Interviewer: This site on a transcriptional regulator mixes exposed nonpolar side chains with arginines. How does a minibinder cover the greasy surface while accommodating those positive charges?

The target sequence is MPSRPQHPAPTPRDVSGADAEDLALYREKFRRRLPESLDELRGPTHGVVGLPLHMAWSGMTSYDLGKPRQRIGLYRTVLHEGLHDDLPRYLNQDLLLHLWPVLRTLVGRTVRTVWEDAFPQLASRTRAAA

The starting binder, 70 residues long, is MSEDEYLDDVARRMGEYGPGLAEVARRFLRRAAAEAAAAGVDPDDEDAELERVWQVFLDTVDEVERQRQQ

In silico complex, binder last:
Amino acid sequence: MPSRPQHPAPTPRDVSGADAEDLALYREKFRRRLPESLDELRGPTHGVVGLPLHMAWSGMTSYDLGKPRQRIGLYRTVLHEGLHDDLPRYLNQDLLLHLWPVLRTLVGRTVRTVWEDAFPQLASRTRAAA
Amino acid sequence: MSEDEYLDDVARRMGEYGPGLAEVARRFLRRAAAEAAAAGVDPDDEDAELERVWQVFLDTVDEVERQRQQ
Repeated sequence: MPSRPQHPAPTPRDVSGADAEDLALYREKFRRRLPESLDELRGPTHGVVGLPLHMAWSGMTSYDLGKPRQRIGLYRTVLHEGLHDDLPRYLNQDLLLHLWPVLRTLVGRTVRTVWEDAFPQLASRTRAAA
Repeated sequence: MSEDEYLDDVARRMGEYGPGLAEVARRFLRRAAAEAAAAGVDPDDEDAELERVWQVFLDTVDEVERQRQQ
């Protein structure tokens, strides 16, 4: 049925347009969480780290940074679930930069692109390789 | 920078953070790239893609750890 001005109720045009708007809102959510610079990220680089419930509700509550699986798992979790004030507490600049080539393949595309757009130091090698 | 130069640099940097991490990073990135090239990516099923790539990572870690213990 073609759309016509006579329809009394709004059509759900927004199914496809809502997908684009939803992606834009999702991207903006992650942009608002970003630190001002990577040197604000002063989280631990070793030991066992416990996460608060708002980040741990669907997974592990503690992570051992000495174990590769748990180190990467922590960073994936914090990048997806952490709020603006969580990121400097749980992420470390040096560790983030070192893990990023692996980590960028393991996080969602929106998280990856928001962080790489904001911080060229994260993106520089992957853009050169592309 | 070539892919091999990139992978060598990633491996070197990851190796600073623990034994075996250089090898994990090298194997994982090659496997993830090969699987993406072979399978293609369904943009509407990102959750499934991320779970698959996560399993490749976990398998790679397990493989390297077993080899180091034996």

Designer: Its third helix lays nonpolar side chains against the target's Ile72, Leu106 and Val107, while acidic residues meet the target's Arg69 and Arg109. Nothing here is measured: structures and binding effects alike are computed.

Interviewer: The first round mutates the binder with E16K+F28T+D62I. What do those residues touch?

Designer: On the target, Glu16 hydrogen-bonds to His98, Phe28 covers Val102, Thr105 and Leu106, and Asp62 pairs with Arg69. The mutations are predicted to impair binding severely. No reliable bound arrangement emerges, and no single mutation can be blamed.

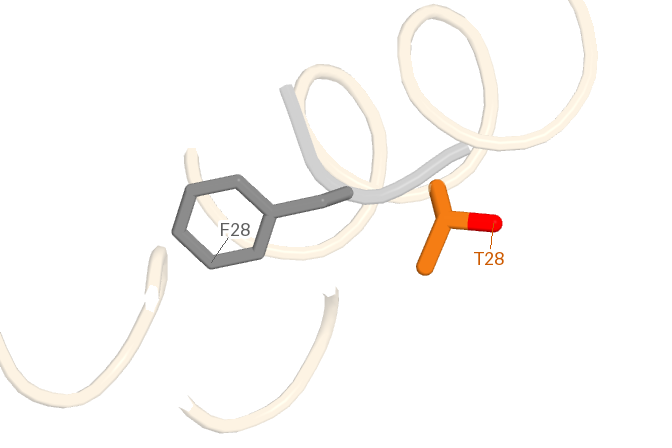
F28T, overlaid on the new pose; close-ups show old side chains in gray, new ones in orange and any target residues in blue. Throughout, dashed lines are the polar contacts of just the one model drawn; a bond that most other predictions lack is treated as absent in the text.

Interviewer: What about F28Y+L29W+E46Q?

Designer: Beside Phe28, Leu29 grazes the target's Pro101, Val102 and Thr105, while Glu46 forms a salt bridge and hydrogen bond with its Arg109. This is expected to be a much weaker binder, with no dependable placement. Added bulk or lost charge could be responsible.

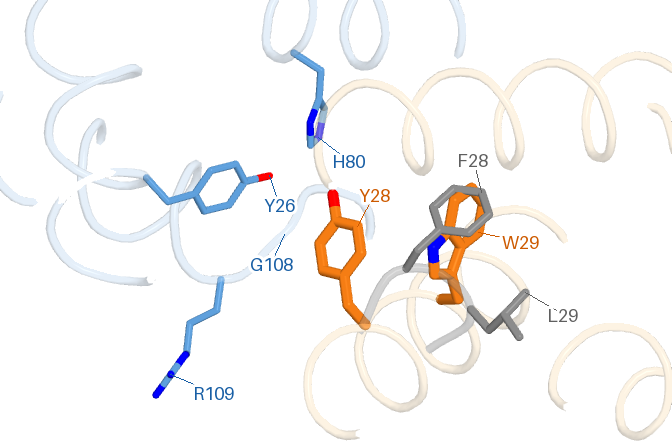
F28Y+L29W, with target Tyr26, His80, Gly108 and Arg109.

Interviewer: And L50P+L58V+D62I?

Designer: Leu50 rests against the target's Val107 and Gly108; Leu58 and Asp62 engage its Arg69. The set is predicted to impair binding greatly, leaving the pose uncertain. Proline lacks a backbone amide hydrogen and may disrupt the third helix.

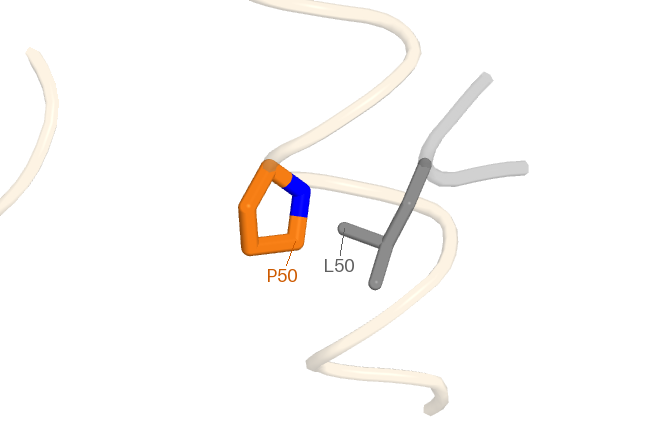
L50P in the binder.

Interviewer: How does R13I+F57V fare?

Designer: Arg13 touches the target's His98, near its similarly charged Arg125, and Phe57 covers its Ile72, Val102 and Leu106. A far weaker binder is expected. The contacts are unresolved, but valine may be too short to replace the ring.

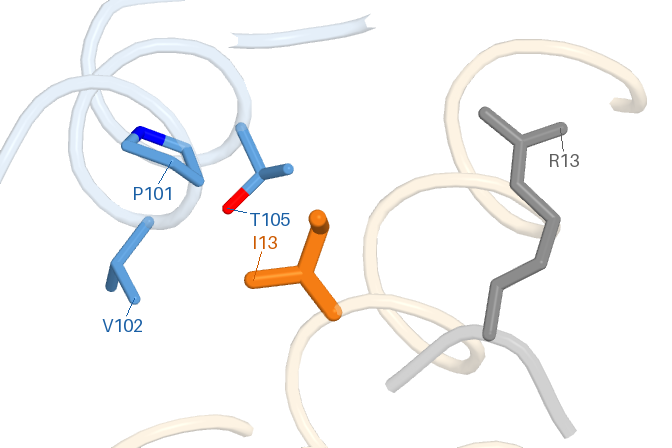
R13I, with target Pro101, Val102 and Thr105.

Interviewer: What happens with L29T+L50Q+D62N?

Designer: These alter Leu29's glancing contact, Leu50's packing and Asp62's salt bridge, and are predicted to impair binding. Gln50 still touches the target's Val107 and hydrogen-bonds to its His80, but Thr29 has no lasting contact and Asn62 only brushes its Arg69. New hydrogen bonds, including ones from the binder's Tyr17 and Glu46, apparently cannot repay the losses.

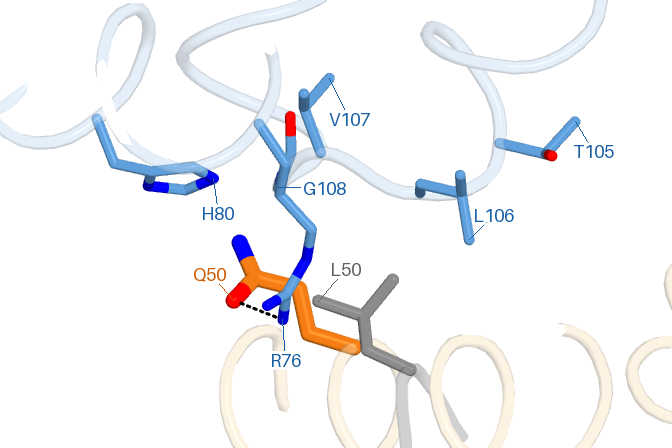
L50Q, with target Arg76, His80, Leu106 and Val107.

Interviewer: And R13K+L50K+W54S?

Designer: Besides the Arg13 and Leu50 contacts, this involves Trp54, which spans the target's Ile72, Gly73, Arg76 and Leu106. The result is expected to be a much weaker binder, without a trustworthy pose. Losing large nonpolar surfaces and adding lysine near arginines are plausible causes.

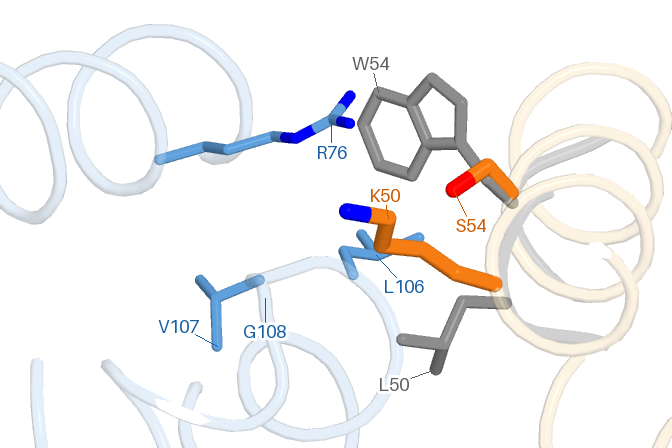
L50K+W54S, with target Arg76, Leu106, Val107 and Gly108.

Interviewer: What does Y17N+A25L+V41L do?

Designer: Tyr17 hydrogen-bonds with the target's Arg71 and Asp94 and lies against its Leu95 and His98. Ala25 and Val41 skim its Val102 and Arg109, respectively. The trio is predicted to impair binding sharply. Placement becomes unclear, perhaps through loss of the ring or crowding by the leucines.

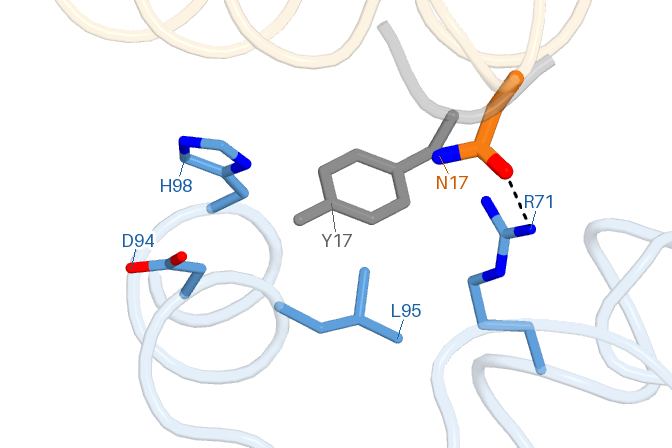
Y17N, with target Arg71, Asp94, Leu95 and His98.

Interviewer: How about M1Y+F28Y+E65Q?

Designer: Met1 has no lasting contact, Phe28 sits on the nonpolar patch, and Glu65 pairs with the target's Arg69. A much weaker binder is expected, again without a settled pose. Both rounds containing F28Y also remove a salt bridge, so tyrosine's own effect is unknown.

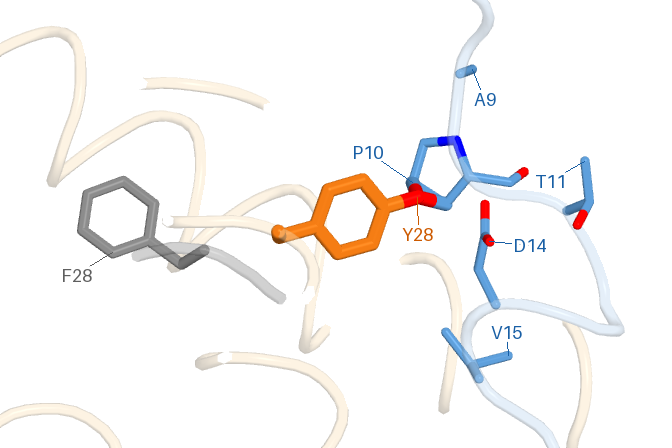
F28Y, with target Ala9, Pro10, Thr11, Asp14 and Val15.

Interviewer: And Y17F+L21M+E46D?

Designer: Tyr17 supplies hydrogen bonds and packing, Leu21 touches the target's Pro68, and Glu46 holds its Arg109. Predicted binding is about unchanged, so the start remains the best design so far. Phe17 lies against the target's Arg71, His98 and Leu99, Met21 keeps Pro68, and Asp46 hydrogen-bonds to its Thr110 instead. Similar chemistry seems to allow comparable contacts.

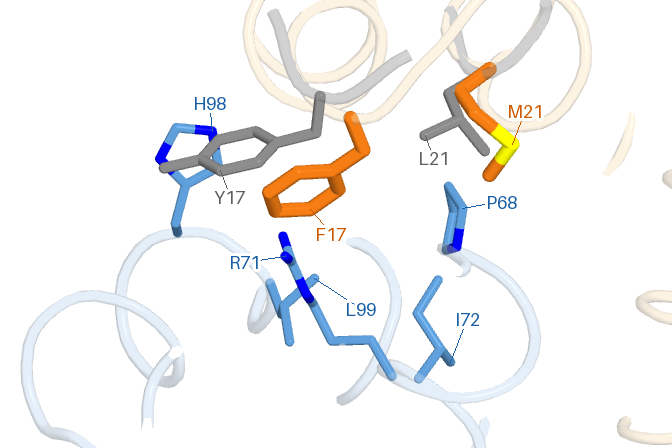
Y17F+L21M, with target Pro68, Arg71, His98 and Leu99.

Interviewer: What comes of Y6G+M14D+W54Q?

Designer: Tyr6 meets the target's Thr126, Met14 its Leu99, and Trp54 the surface around its Ile72. This is expected to be a weaker binder. The pose shifts, Gly6 and Asp14 make no steady contact, and Gln54 hydrogen-bonds to the target's Arg76, probably too little compensation for the lost packing.

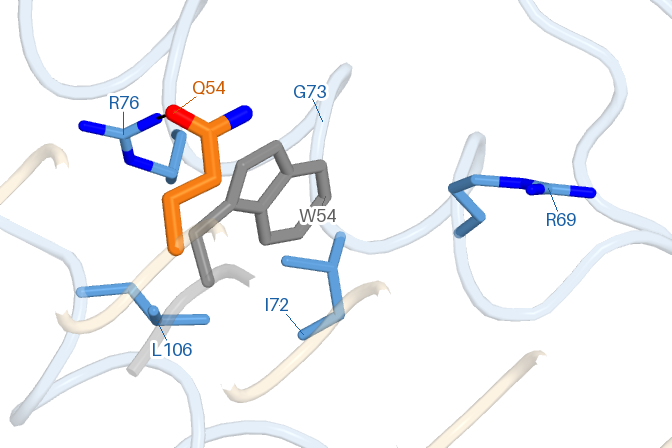
W54Q, with target Ile72, Gly73, Arg76 and Leu106.

Interviewer: And Y6M+M14K?

Designer: Replacing those same partners of the target's Thr126 and Leu99 is predicted to impair binding heavily. No clear pose remains. Position 14 may tolerate either charge poorly, though Tyr6 changes in both rounds too.

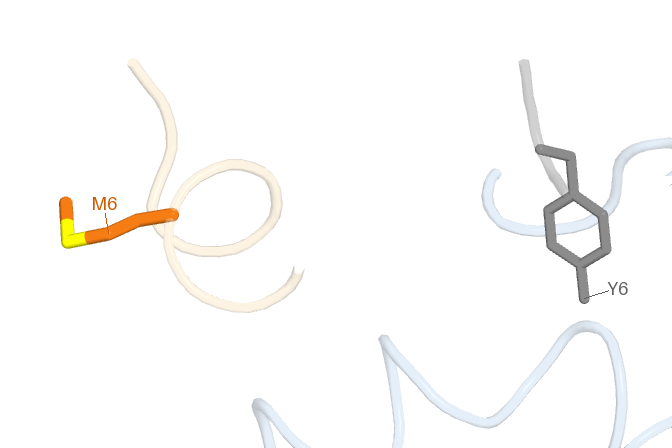
Y6M in the binder.

Interviewer: What about F28K+E49R?

Designer: Phe28 covers the target's Val102, Thr105 and Leu106, while Glu49 has no steady partner there. The pair is predicted to improve binding and is carried forward in the best design so far. Neither new side chain holds the target, but the binder shifts. Arg13 now meets the target's Pro101 and Thr105, and Tyr17 hydrogen-bonds to its Pro68 backbone. Val10, Met14 and Tyr17 lose their respective packing against its Pro101, Leu99 and His98. The benefit may come from this repositioning; the mutated residues' contacts don't explain it.

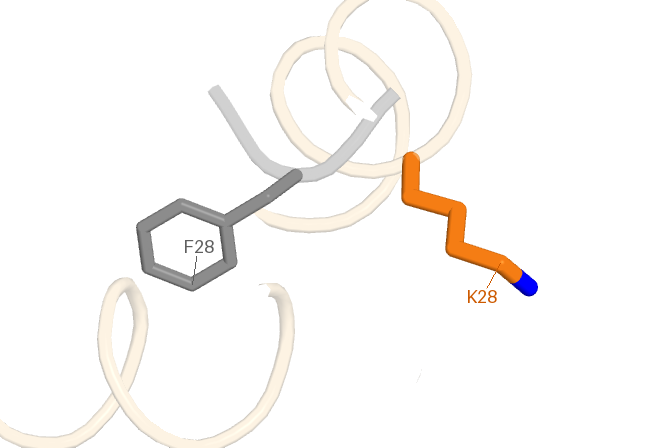
F28K in the binder.

Interviewer: From that design, what does E16L+Y17S+F57L do?

Designer: Glu16 now brushes the target's Pro101 and Ala129. Tyr17 nestles among its Pro68, Ile72, Leu99 and Val102, hydrogen-bonding to Pro68 and Arg71, and Phe57 retains its patch. A far weaker binder is expected, with unresolved contacts. Removing both rings probably strips away too much packing.

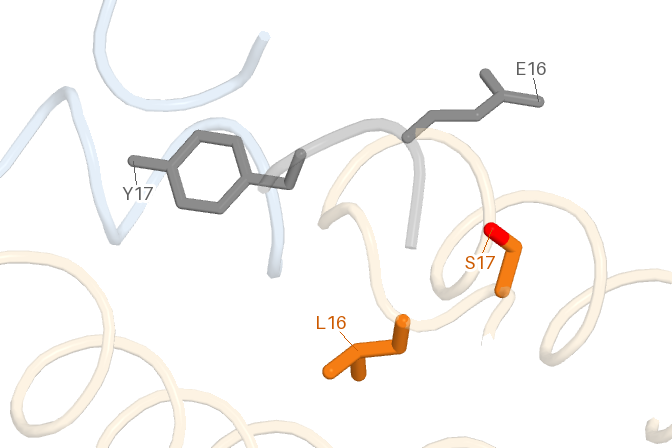
E16L+Y17S in the binder.

Interviewer: And M14Y+W54Y?

Designer: Met14 only grazes the target's Val102 and Leu106, while Trp54 still spans its Ile72, Gly73, Arg76 and Leu106. These mutations are predicted to impair binding greatly, and no reliable pose results. Tyrosine might crowd position 14 or fail to replace tryptophan's broader surface.

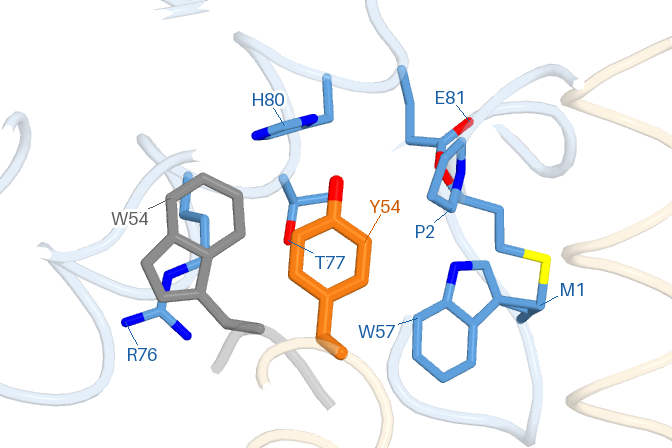
W54Y, with target Trp57, Arg76, Thr77, His80 and Glu81.

Interviewer: How does D47E+F57Y fare?

Designer: Asp47 has no lasting target contact; Phe57 lies on the target's Ile72, Val102 and Leu106. This is expected to be a much weaker binder, of uncertain placement. A hydroxyl forced into nonpolar surroundings is the likelier cause, although D47E cannot be excluded.

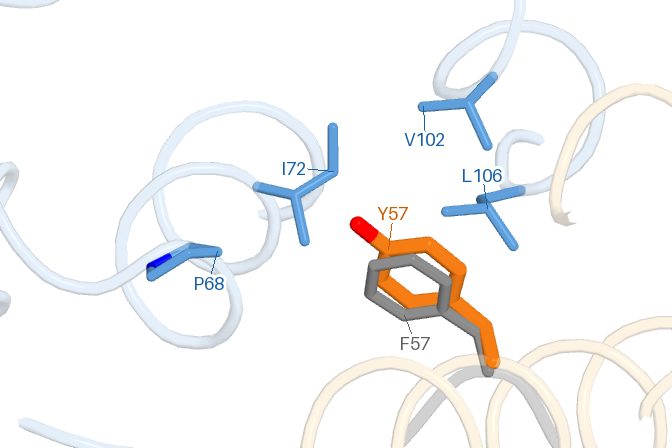
F57Y, with target Pro68, Ile72, Val102 and Leu106.

Interviewer: What happens with E16Q+G18I+L21V?

Designer: Glu16 skims the target's Pro101 and Ala129, while Gly18, in a loop, and Leu21 have no steady contact. The combination is predicted to improve binding greatly and is kept. Gln16 hydrogen-bonds to the target's Ala129 backbone and Ile18 rests on its Pro68. Val21 stays unengaged, and Phe57 loses its contact with the target's Val102. An amide can donate a hydrogen bond where a carboxylate cannot, and isoleucine offers nonpolar surface that glycine lacks. Both may help, but their shares are unknown.

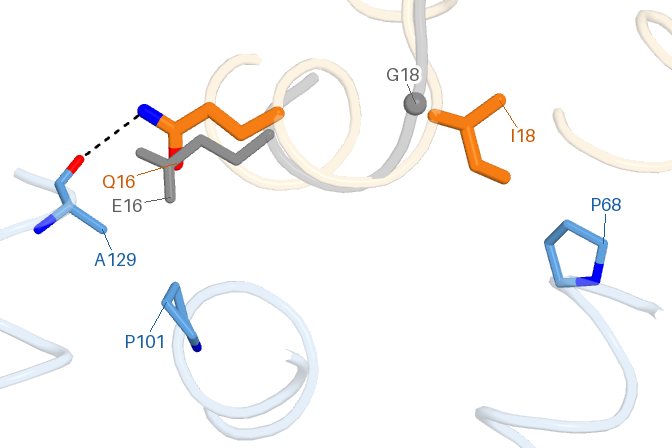
E16Q+G18I, with target Pro68, Pro101 and Ala129.

Interviewer: Which design comes out best overall?

Designer: The one carrying E16Q+G18I+L21V+F28K+E49R. It is expected to be a much stronger binder than the start, with a confidently modelled interface.

Its sequence is MSEDEYLDDVARRMGQYIPGVAEVARRKLRRAAAEAAAAGVDPDDEDARLERVWQVFLDTVDEVERQRQQ

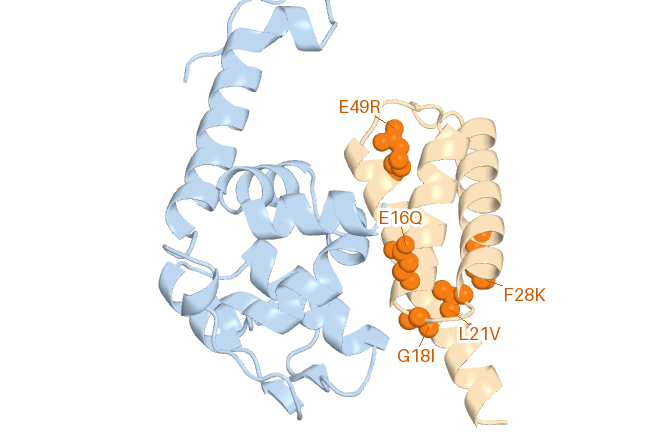
The final complex, with the target pale blue, the binder pale orange and side chains differing from the start as orange spheres.

Interviewer: So what does this target want from a binder?

Designer: The predictions favor a nonpolar face on the third helix, with Leu50, Trp54 and Phe57 together covering the target's Ile72, Leu106 and Val107. Acids flank that face: Glu46 pairs with the target's Arg109 and Asp62 with its Arg69, against which the binder's Leu58 and Val61 also lie.

They also favor an aromatic ring at binder position 17, where phenylalanine seems tolerated in the starting pose, and a nonpolar residue at 18 against the target's Pro68. The binder's Arg13 and Gln16 supply hydrogen bonds to the target's backbone, and Val10 covers its Thr105. Position 28 need not touch the target at all.

With the caution that every mutation comes in company, the predictions argue against proline or polar residues at 50, smaller side chains at 54 or 57, a hydroxyl on the ring at 57, small polar residues at 17, and removing the acids that face the target's arginines.